How does a binder hold a surface where oily and charged side chains lie side by side? The target, a CS domain-containing protein from Mytilus, presents strands on which isoleucines and a tyrosine sit among glutamates and lysines. A partner has to cover the nonpolar groups while leaving each charge either in water or beside a suitable polar group.

The target's sequence is: MAEKEEYTIPDAITEEISSKIVETYISIPGLEVKWKIPGIGTAELKNNCSVTPTFNTESLEVVAVVKKDNGVEHKYKYTVQKLPGEIIPSECSTKFKDDQITIVLKKANQSSWEVLLQRGLEQAK

The binder is a nanobody, numbered sequentially along its chain, and it starts as: QLQLVESGGGLVQAGGSMRLSCAASRNIRFGFVGWHRQAPGKQRELVAKITPFKTKYADSVKGRFTISRDNTKNTVYLQMNSLKVEDTAVYYCAADETLSDREYWGQGTQVTVSS

The two are predicted to dock like this:
Amino acid sequence: MAEKEEYTIPDAITEEISSKIVETYISIPGLEVKWKIPGIGTAELKNNCSVTPTFNTESLEVVAVVKKDNGVEHKYKYTVQKLPGEIIPSECSTKFKDDQITIVLKKANQSSWEVLLQRGLEQAK
Amino acid sequence: QLQLVESGGGLVQAGGSMRLSCAASRNIRFGFVGWHRQAPGKQRELVAKITPFKTKYADSVKGRFTISRDNTKNTVYLQMNSLKVEDTAVYYCAADETLSDREYWGQGTQVTVSS
Repeated sequence: MAEKEEYTIPDAITEEISSKIVETYISIPGLEVKWKIPGIGTAELKNNCSVTPTFNTESLEVVAVVKKDNGVEHKYKYTVQKLPGEIIPSECSTKFKDDQITIVLKKANQSSWEVLLQRGLEQAK
Repeated sequence: QLQLVESGGGLVQAGGSMRLSCAASRNIRFGFVGWHRQAPGKQRELVAKITPFKTKYADSVKGRFTISRDNTKNTVYLQMNSLKVEDTAVYYCAADETLSDREYWGQGTQVTVSS
């Protein structure tokens, strides 16, 4: 019986890639991917991993669960309650690599976030 | 398209040192970037990589090789010390570009370690 789930807040790094795109790299130790073609193509999560992103106009949340070989689940939640500017949720996406999630944020306006990102995205506890 | 150009390879005596460079045509500071090598008759293997969070090394090169990055020059380096004959291979720079879901490779640079 668990009344409250415990989530680890993962390390993250955010960079403005272009006038329209911001990327956030989220460290998820133990996240595993499989390749469709070795070294080429889109990576897919292995069956022991799940990632559930939620994008809103000025906020986002990414939940990741990694099940270890011994059956223990490691749970991670990355939350930004207020982004530096608006995004277009339907145009945002996630990509996977071993030990990492990359979220790709499409900005609604082409104004730069570079100065606002010097301290990273605000992460709720 | 991302372009990667390796340089710095050549002939070196065992016990010597060599530094490889990989110049990227655009910003790669937050992608996965690494060095791989392929010796004659062997499969290509990872030597070292940099991710946004950490560096990682093959067991065979730990303590002898150091990967580093100069983000102002879009360049990744591999410092190779205490070289052994078994380090002889073609060394390739590789990088992932997250927007394109593609892995990019340089043309390779030959490293030959003589006894």

Nothing here is measured: the structures and the effects on binding all come from a computational prediction. Every mutation is in the binder and is made on the working design, the best one so far.

## Position 96: isoleucine

Is Asp96 to Ile, in CDR3, favourable or unfavourable for binding? It is predicted to be unfavourable. The aspartate lies against the target's Lys97 and forms a salt bridge with it. Isoleucine cannot pair with a charge, which may explain the loss, but the variant has no reliable pose in which to check. We keep Asp96.

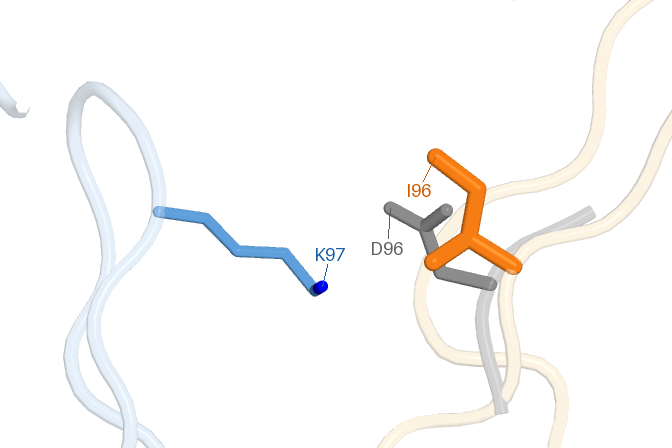
Asp96 to Ile beside the target's Lys97, with the old side chain in gray, the new one in orange and the target in blue. Only one of the repeated predictions is pictured each time, with dashes for its possible hydrogen bonds; some don't hold up in repeat predictions, and the text doesn't count them.

## Position 30: valine

Can you tell whether Phe30 to Val, in CDR1, improves affinity? Predicted affinity is about level. Phenylalanine touches the target's Ile13, Glu15 and Tyr25. The smaller valine lets go of Ile13, while the binder's Leu99 picks up the target's Ile21, so perhaps the gain offsets the loss. The working design is unchanged.

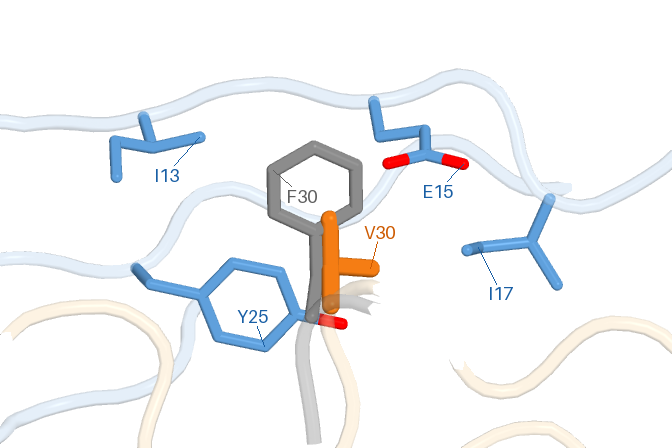
Phe30 to Val, with the target's Ile13, Glu15, Ile17 and Tyr25.

## Position 32: tyrosine

Would Phe32 to Tyr, in CDR1, hurt the binder's grip? No, binding is expected to hold roughly steady. Either ring rests against the target's Lys97 and Gln100, and the new hydroxyl hydrogen-bonds to Gln100. Losses elsewhere may cancel that gain, including the salt bridge from the binder's Arg29 to the target's Glu15. Phe32 stays.

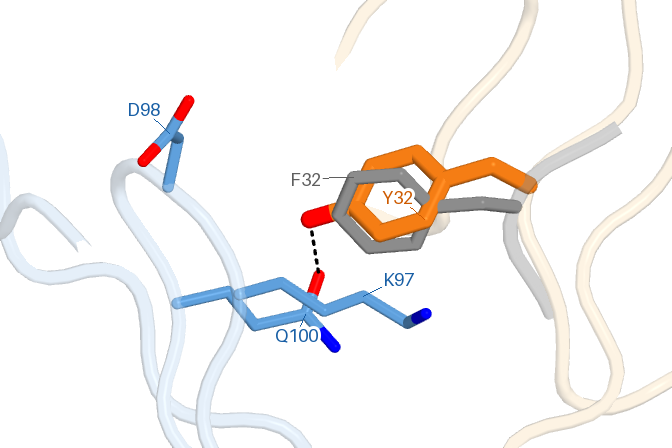
Phe32 to Tyr, with the target's Lys97, Asp98 and Gln100.

## Position 52: tryptophan

Does Pro52 to Trp, in CDR2, make the association less stable? Yes, the modelled association is far less stable. Proline's compact ring fits against the target's Tyr25 and Gln100, whereas the tryptophan variant cannot be placed with confidence. The indole may be too bulky, or the loop may need proline's restricted backbone. We keep the proline.

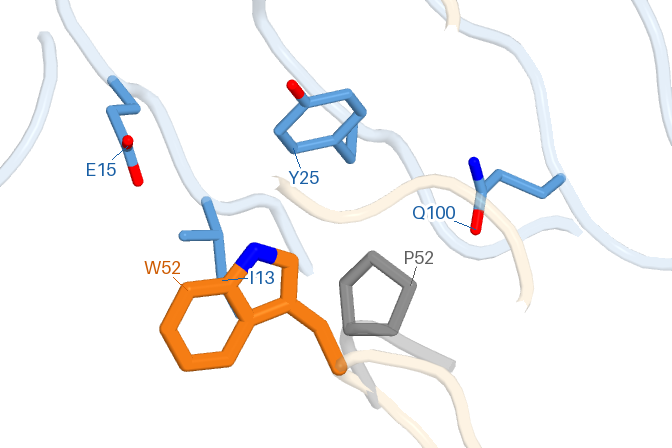
Pro52 to Trp, with the target's Ile13, Glu15, Tyr25 and Gln100.

## Position 29: histidine

Is Arg29 to His, in CDR1, favourable or unfavourable? The prediction is favourable. Arginine forms a salt bridge with the target's Glu15. Histidine hydrogen-bonds to that glutamate instead, and lies against both it and the target's Ile17.

Elsewhere, the backbone of the binder's Phe30 gains a hydrogen bond to Glu15, and the binder's Leu99 meets the target's Ile21. The binder's Asp96 sits less snugly against the target's Lys97 but keeps its salt bridge. A close fit around Glu15 seems to outweigh arginine's charge. His29 joins the working design.

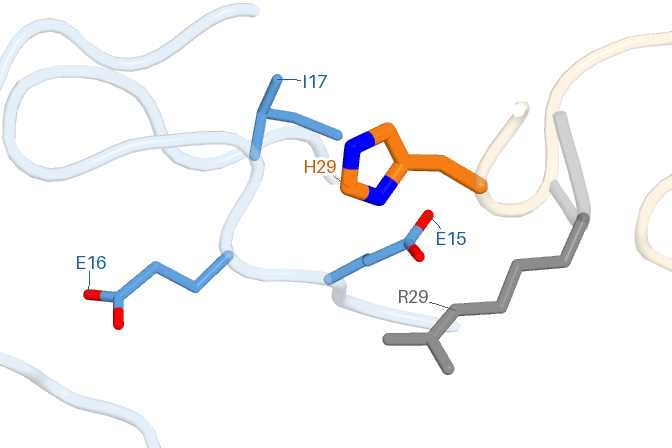
Arg29 to His, with the target's Glu15, Glu16 and Ile17.

## Position 52: serine

Would you say that Pro52 to Ser improves affinity? No, predicted affinity drops sharply. Where proline meets the target's Tyr25 and Gln100, serine leaves no dependable pose. Serine is small, so excess bulk cannot be the whole explanation at this position; the shape or stiffness of proline's ring probably matters. Pro52 remains.

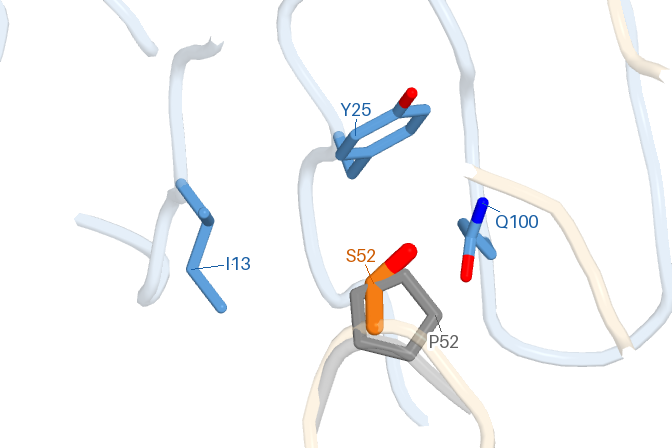
Pro52 to Ser, with the target's Ile13, Tyr25 and Gln100.

## Position 96: glutamate

Would Asp96 to Glu loosen the binder's hold? Yes, it is predicted to weaken binding. The salt bridge to the target's Lys97 survives, but the binder shifts on the target. Glutamate is longer by a methylene group, which suggests that the charge must also sit at a particular distance from the backbone. Aspartate stays.

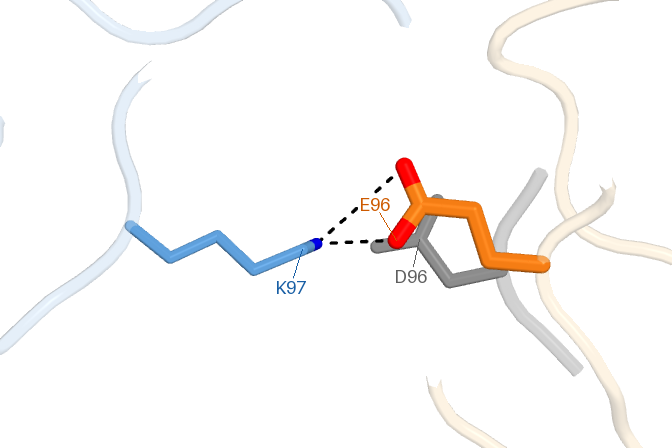
Asp96 to Glu, with the target's Lys97.

## Position 98: asparagine

Does Thr98 to Asn, in CDR3, destabilize the complex? Yes, its computed stability falls. In the working design, threonine nestles against the target's Glu23, Lys95 and Thr102. Asparagine keeps the Thr102 contact and trades the others for hydrogen bonds to the target's Glu23 and Lys97. Such bonds compete with water and may not repay the lost packing. We keep Thr98.

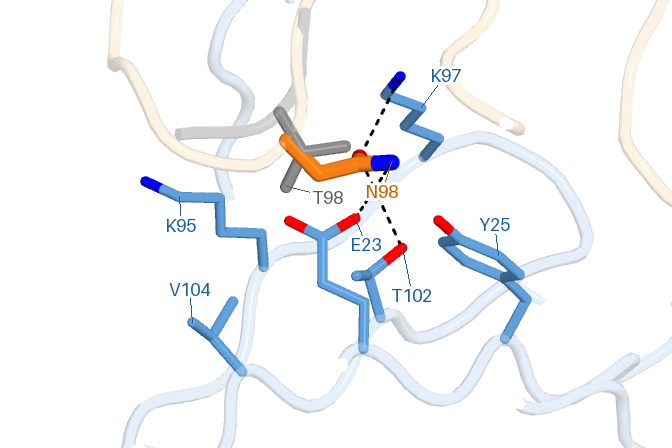
Thr98 to Asn, with target residues including Glu23, Lys95, Lys97 and Thr102.

## Position 98: glutamine

Is Thr98 to Gln favourable or unfavourable for binding? Unfavourable, the prediction says. Glutamine only grazes threonine's partners on the target and their neighbours, and the binder's Phe30 loses its backbone hydrogen bond to the target's Glu15. Taken together, the two amides suggest that a short, branched side chain fits better here. Threonine remains.

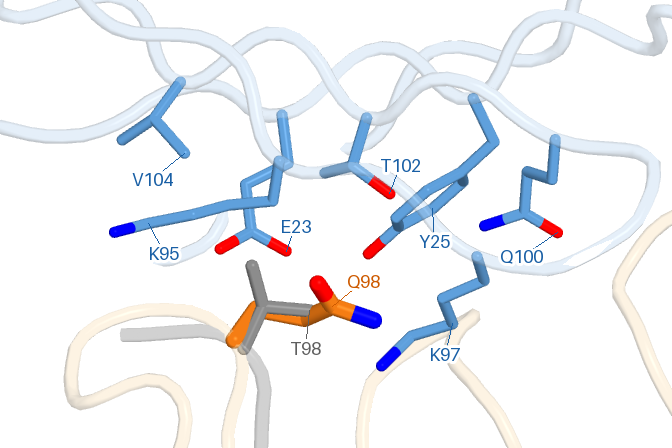
Thr98 to Gln, with target residues including Glu23, Tyr25, Lys95 and Thr102.

## Position 31: tyrosine

Can you say whether Gly31 to Tyr, in CDR1, raises affinity? Modelled affinity drops. Glycine just brushes the target's Tyr25, and tyrosine finds no lasting partner. Nearby, the binder's His29 loses its hold on the target's Glu15 and Ile17. Glycine may permit a loop shape that serves its neighbours, and it stays.

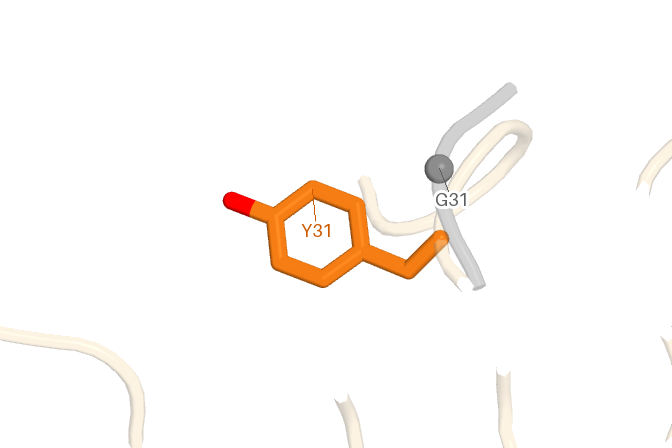
Gly31 to Tyr, with no target residue near enough to be drawn.

## Position 96: serine

Would Asp96 to Ser hurt the binder's grip? Yes, predicted binding weakens greatly. Serine is small and polar, but it cannot replace the salt bridge to the target's Lys97, and no trustworthy pose emerges. Alongside isoleucine and glutamate, this suggests that both the charge and the length of aspartate matter. Asp96 is retained.

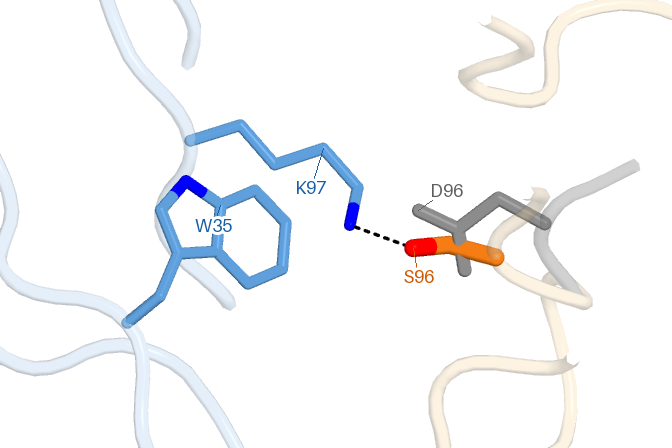
Asp96 to Ser, with the target's Trp35 and Lys97.

## Position 29: asparagine

Does His29 to Asn make the association less stable? Yes, it is predicted to. Histidine engages the target's Glu15 and Ile17, while asparagine makes no persistent contact, and the backbone bond from the binder's Phe30 to Glu15 also goes. Hydrogen-bonding ability alone seems insufficient without the ring's reach and flat surface. We keep His29.

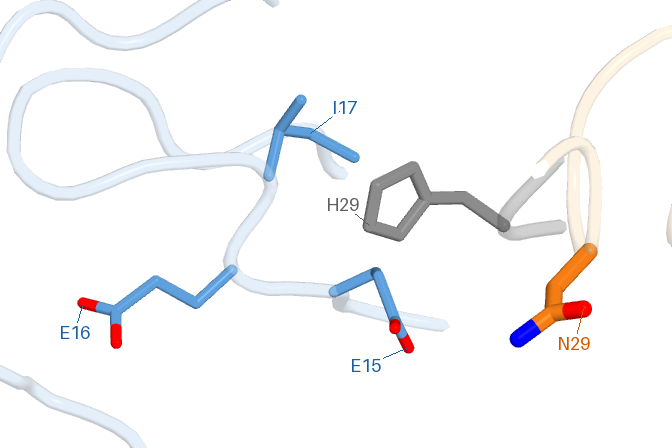
His29 to Asn, with the target's Glu15, Glu16 and Ile17.

## Position 52: isoleucine

Is Pro52 to Ile favourable or unfavourable? It is predicted to be strongly unfavourable. Isoleucine could in principle offer hydrocarbon to the target's Tyr25 and Gln100, as proline does, yet the binder's placement becomes uncertain. Aromatic, polar and aliphatic replacements all fare badly, which points to proline's ring geometry. Pro52 stays.

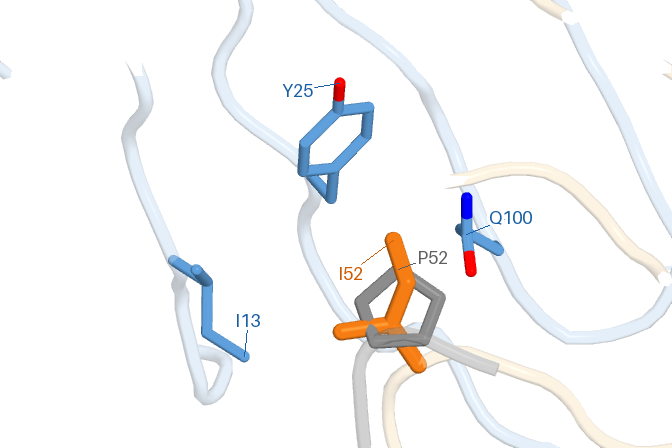
Pro52 to Ile, with the target's Ile13, Tyr25 and Gln100.

## Position 34: valine

Can you tell whether Gly34 to Val, in CDR1, improves affinity? Predicted affinity rises greatly. Glycine has no regular contact with the target, but valine reaches Ile40 in a target loop. Bringing these branched hydrocarbons together should shield both from water.

The binder's Phe32 now also meets the target's Trp35, and the binder's framework His36 rests against the target's Pro38 and hydrogen-bonds to its backbone. This broader interface probably outweighs the loss of the backbone bond between the binder's Phe30 and the target's Glu15. Val34 is carried forward with His29.

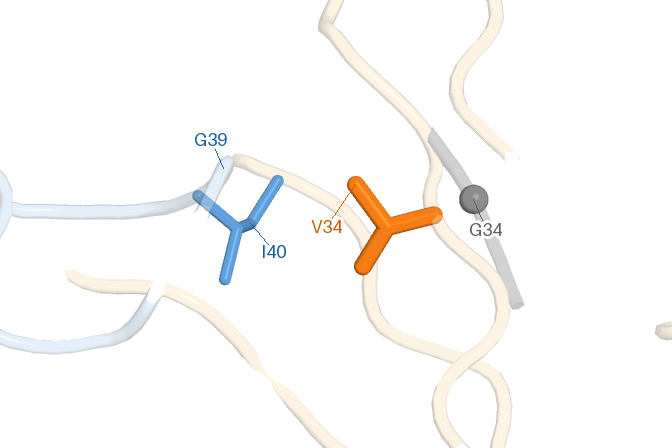
Gly34 to Val, with the target's Gly39 and Ile40 and the old binder laid onto the new pose.

## Position 30: arginine

Would Phe30 to Arg hurt the binder's grip? No, it is expected to improve it. Arginine gives up phenylalanine's contact with the target's Tyr25 but still lies along Ile13 and Glu15, adding a salt bridge and a backbone hydrogen bond to Glu15. A hydrocarbon stem with a charged tip seems to suit this mixed patch. The binder's His29 releases Glu15, while its Val34 gains the target's Gly39. Arg30 joins the working design.

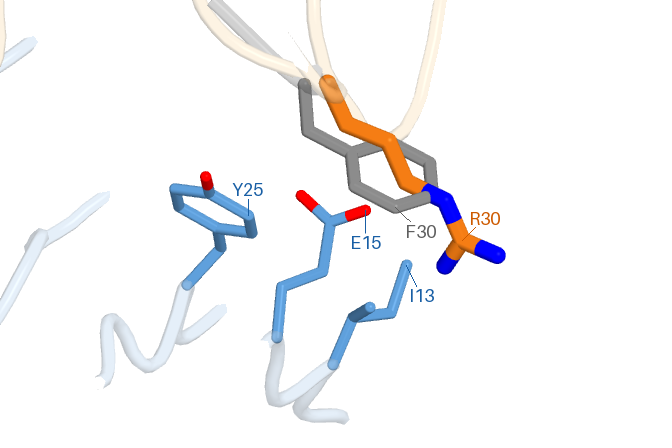
Phe30 to Arg, with the target's Ile13, Glu15 and Tyr25.

## Position 96: isoleucine revisited

With His29, Arg30 and Val34 in place, does Asp96 to Ile make the association less stable? Yes, far less stable in the prediction. Aspartate now touches the target's Ile40 and hydrogen-bonds to the backbone of Gly41, besides pairing with Lys97. Isoleucine lies against the target's Ile40 and Thr102 but makes neither polar link, and packing apparently cannot compensate. We keep Asp96.

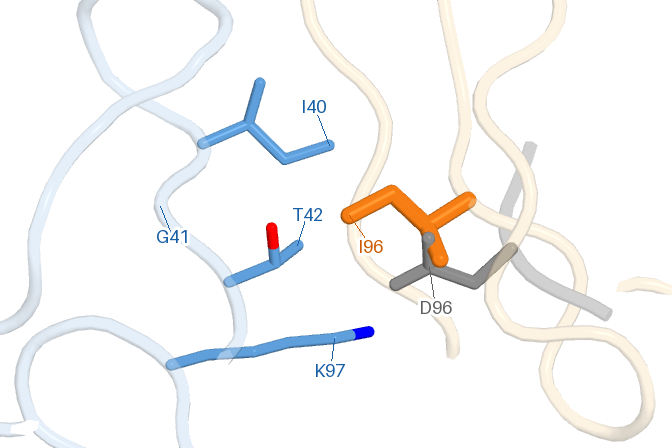
Asp96 to Ile, with the target's Ile40, Gly41, Thr42 and Lys97.

## Position 95: phenylalanine

Is Ala95 to Phe, in CDR3, favourable or unfavourable? The computed effect is very unfavourable. Alanine only skims the target's Ile40, and phenylalanine settles on no target residue. Despite some gains elsewhere, the binder's His29 loses the target's Ile17, and its Arg30 loses the target's Ile13 and the backbone bond to Glu15. The ring may disturb the binder's own loops. Alanine stays.

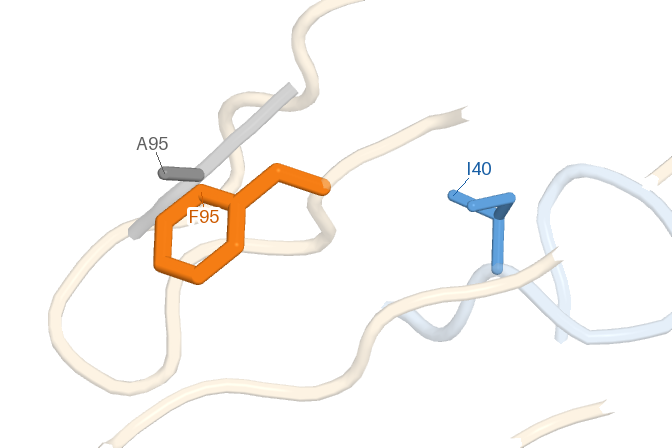
Ala95 to Phe, with the target's Ile40.

## Position 103: tyrosine

Would you say that Glu103 to Tyr, in CDR3, improves affinity? No, modelled affinity falls steeply. Glutamate rests on the target's Ile40 and Gly41, whereas tyrosine keeps no consistent contact. The binder's CDR1 also loses links to the target's Glu15, Ile17 and Trp35. Perhaps a rigid ring cannot follow the target loop as the flexible glutamate does. Glu103 remains.

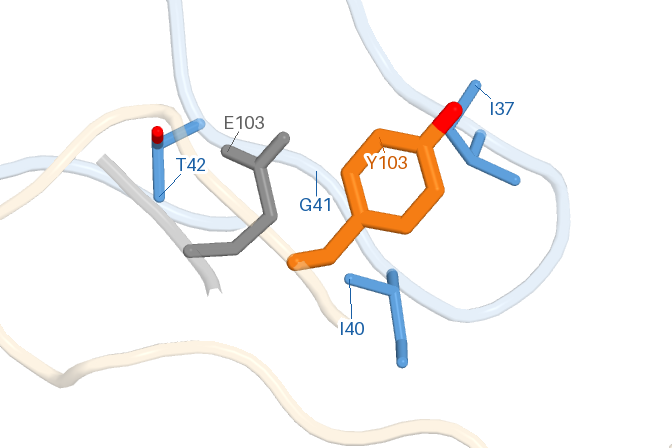
Glu103 to Tyr, with the target's Ile37, Ile40, Gly41 and Thr42.

## Position 51: leucine

Would Thr51 to Leu, in CDR2, loosen the binder's hold? Yes, predicted binding is much weaker. Both side chains merely brush the target's Gln100, and leucine also its Asp98, so direct contacts explain little. The effect may be indirect: although CDR3 gains contacts with the target's Lys95, the binder's Phe32, Val34 and Leu46 lose the target's Trp35, Gly39 and Pro38, respectively. We keep Thr51.

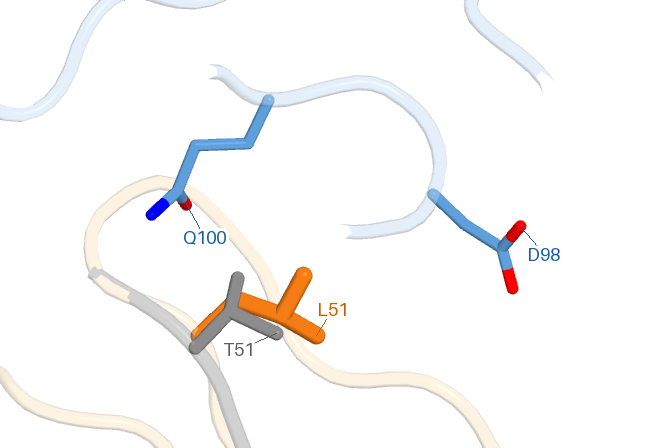
Thr51 to Leu, with the target's Asp98 and Gln100.

## What does this target want?

The best design combines Arg29 to His, Phe30 to Arg and Gly34 to Val. It is predicted to bind far better than the start, with a confidently modelled interface.

Its sequence is: QLQLVESGGGLVQAGGSMRLSCAASRNIHRGFVVWHRQAPGKQRELVAKITPFKTKYADSVKGRFTISRDNTKNTVYLQMNSLKVEDTAVYYCAADETLSDREYWGQGTQVTVSS

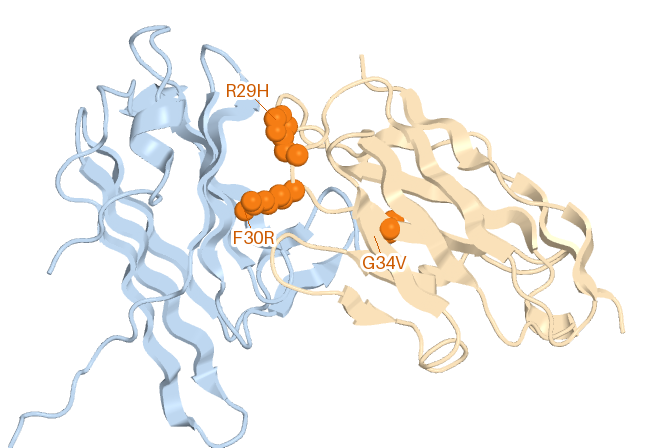
The whole final complex, with the target in pale blue, the binder in pale orange and the side chains that differ from the start as orange spheres.

Along the target's strands, the predictions favour the binder's His29 against Ile17, its Arg30 across Ile13 and Glu15, and its Pro52 on Tyr25 and Gln100. They also favour the short acid Asp96 opposite the target's Lys97, the compact Thr98 beside the target's Glu23, and either aromatic ring tried at binder position 32. At the target's loop, they favour a small hydrophobic side chain, Val34, on Ile40, with the binder's Glu103 alongside. The binder's Phe53 covers the patch around the target's Tyr25, and its CDR2 lysines pair with the target's Asp98 and Asp99, though no mutation tests these.

What should we avoid? The predictions disfavour replacing the binder's Pro52, neutralizing or lengthening its Asp96, putting amides at positions 29 or 98, and putting tyrosine at 103. They also disfavour the bulkier side chains tried at the binder's Gly31, Thr51 and Ala95, which hardly meet the target but may shape the loops that do.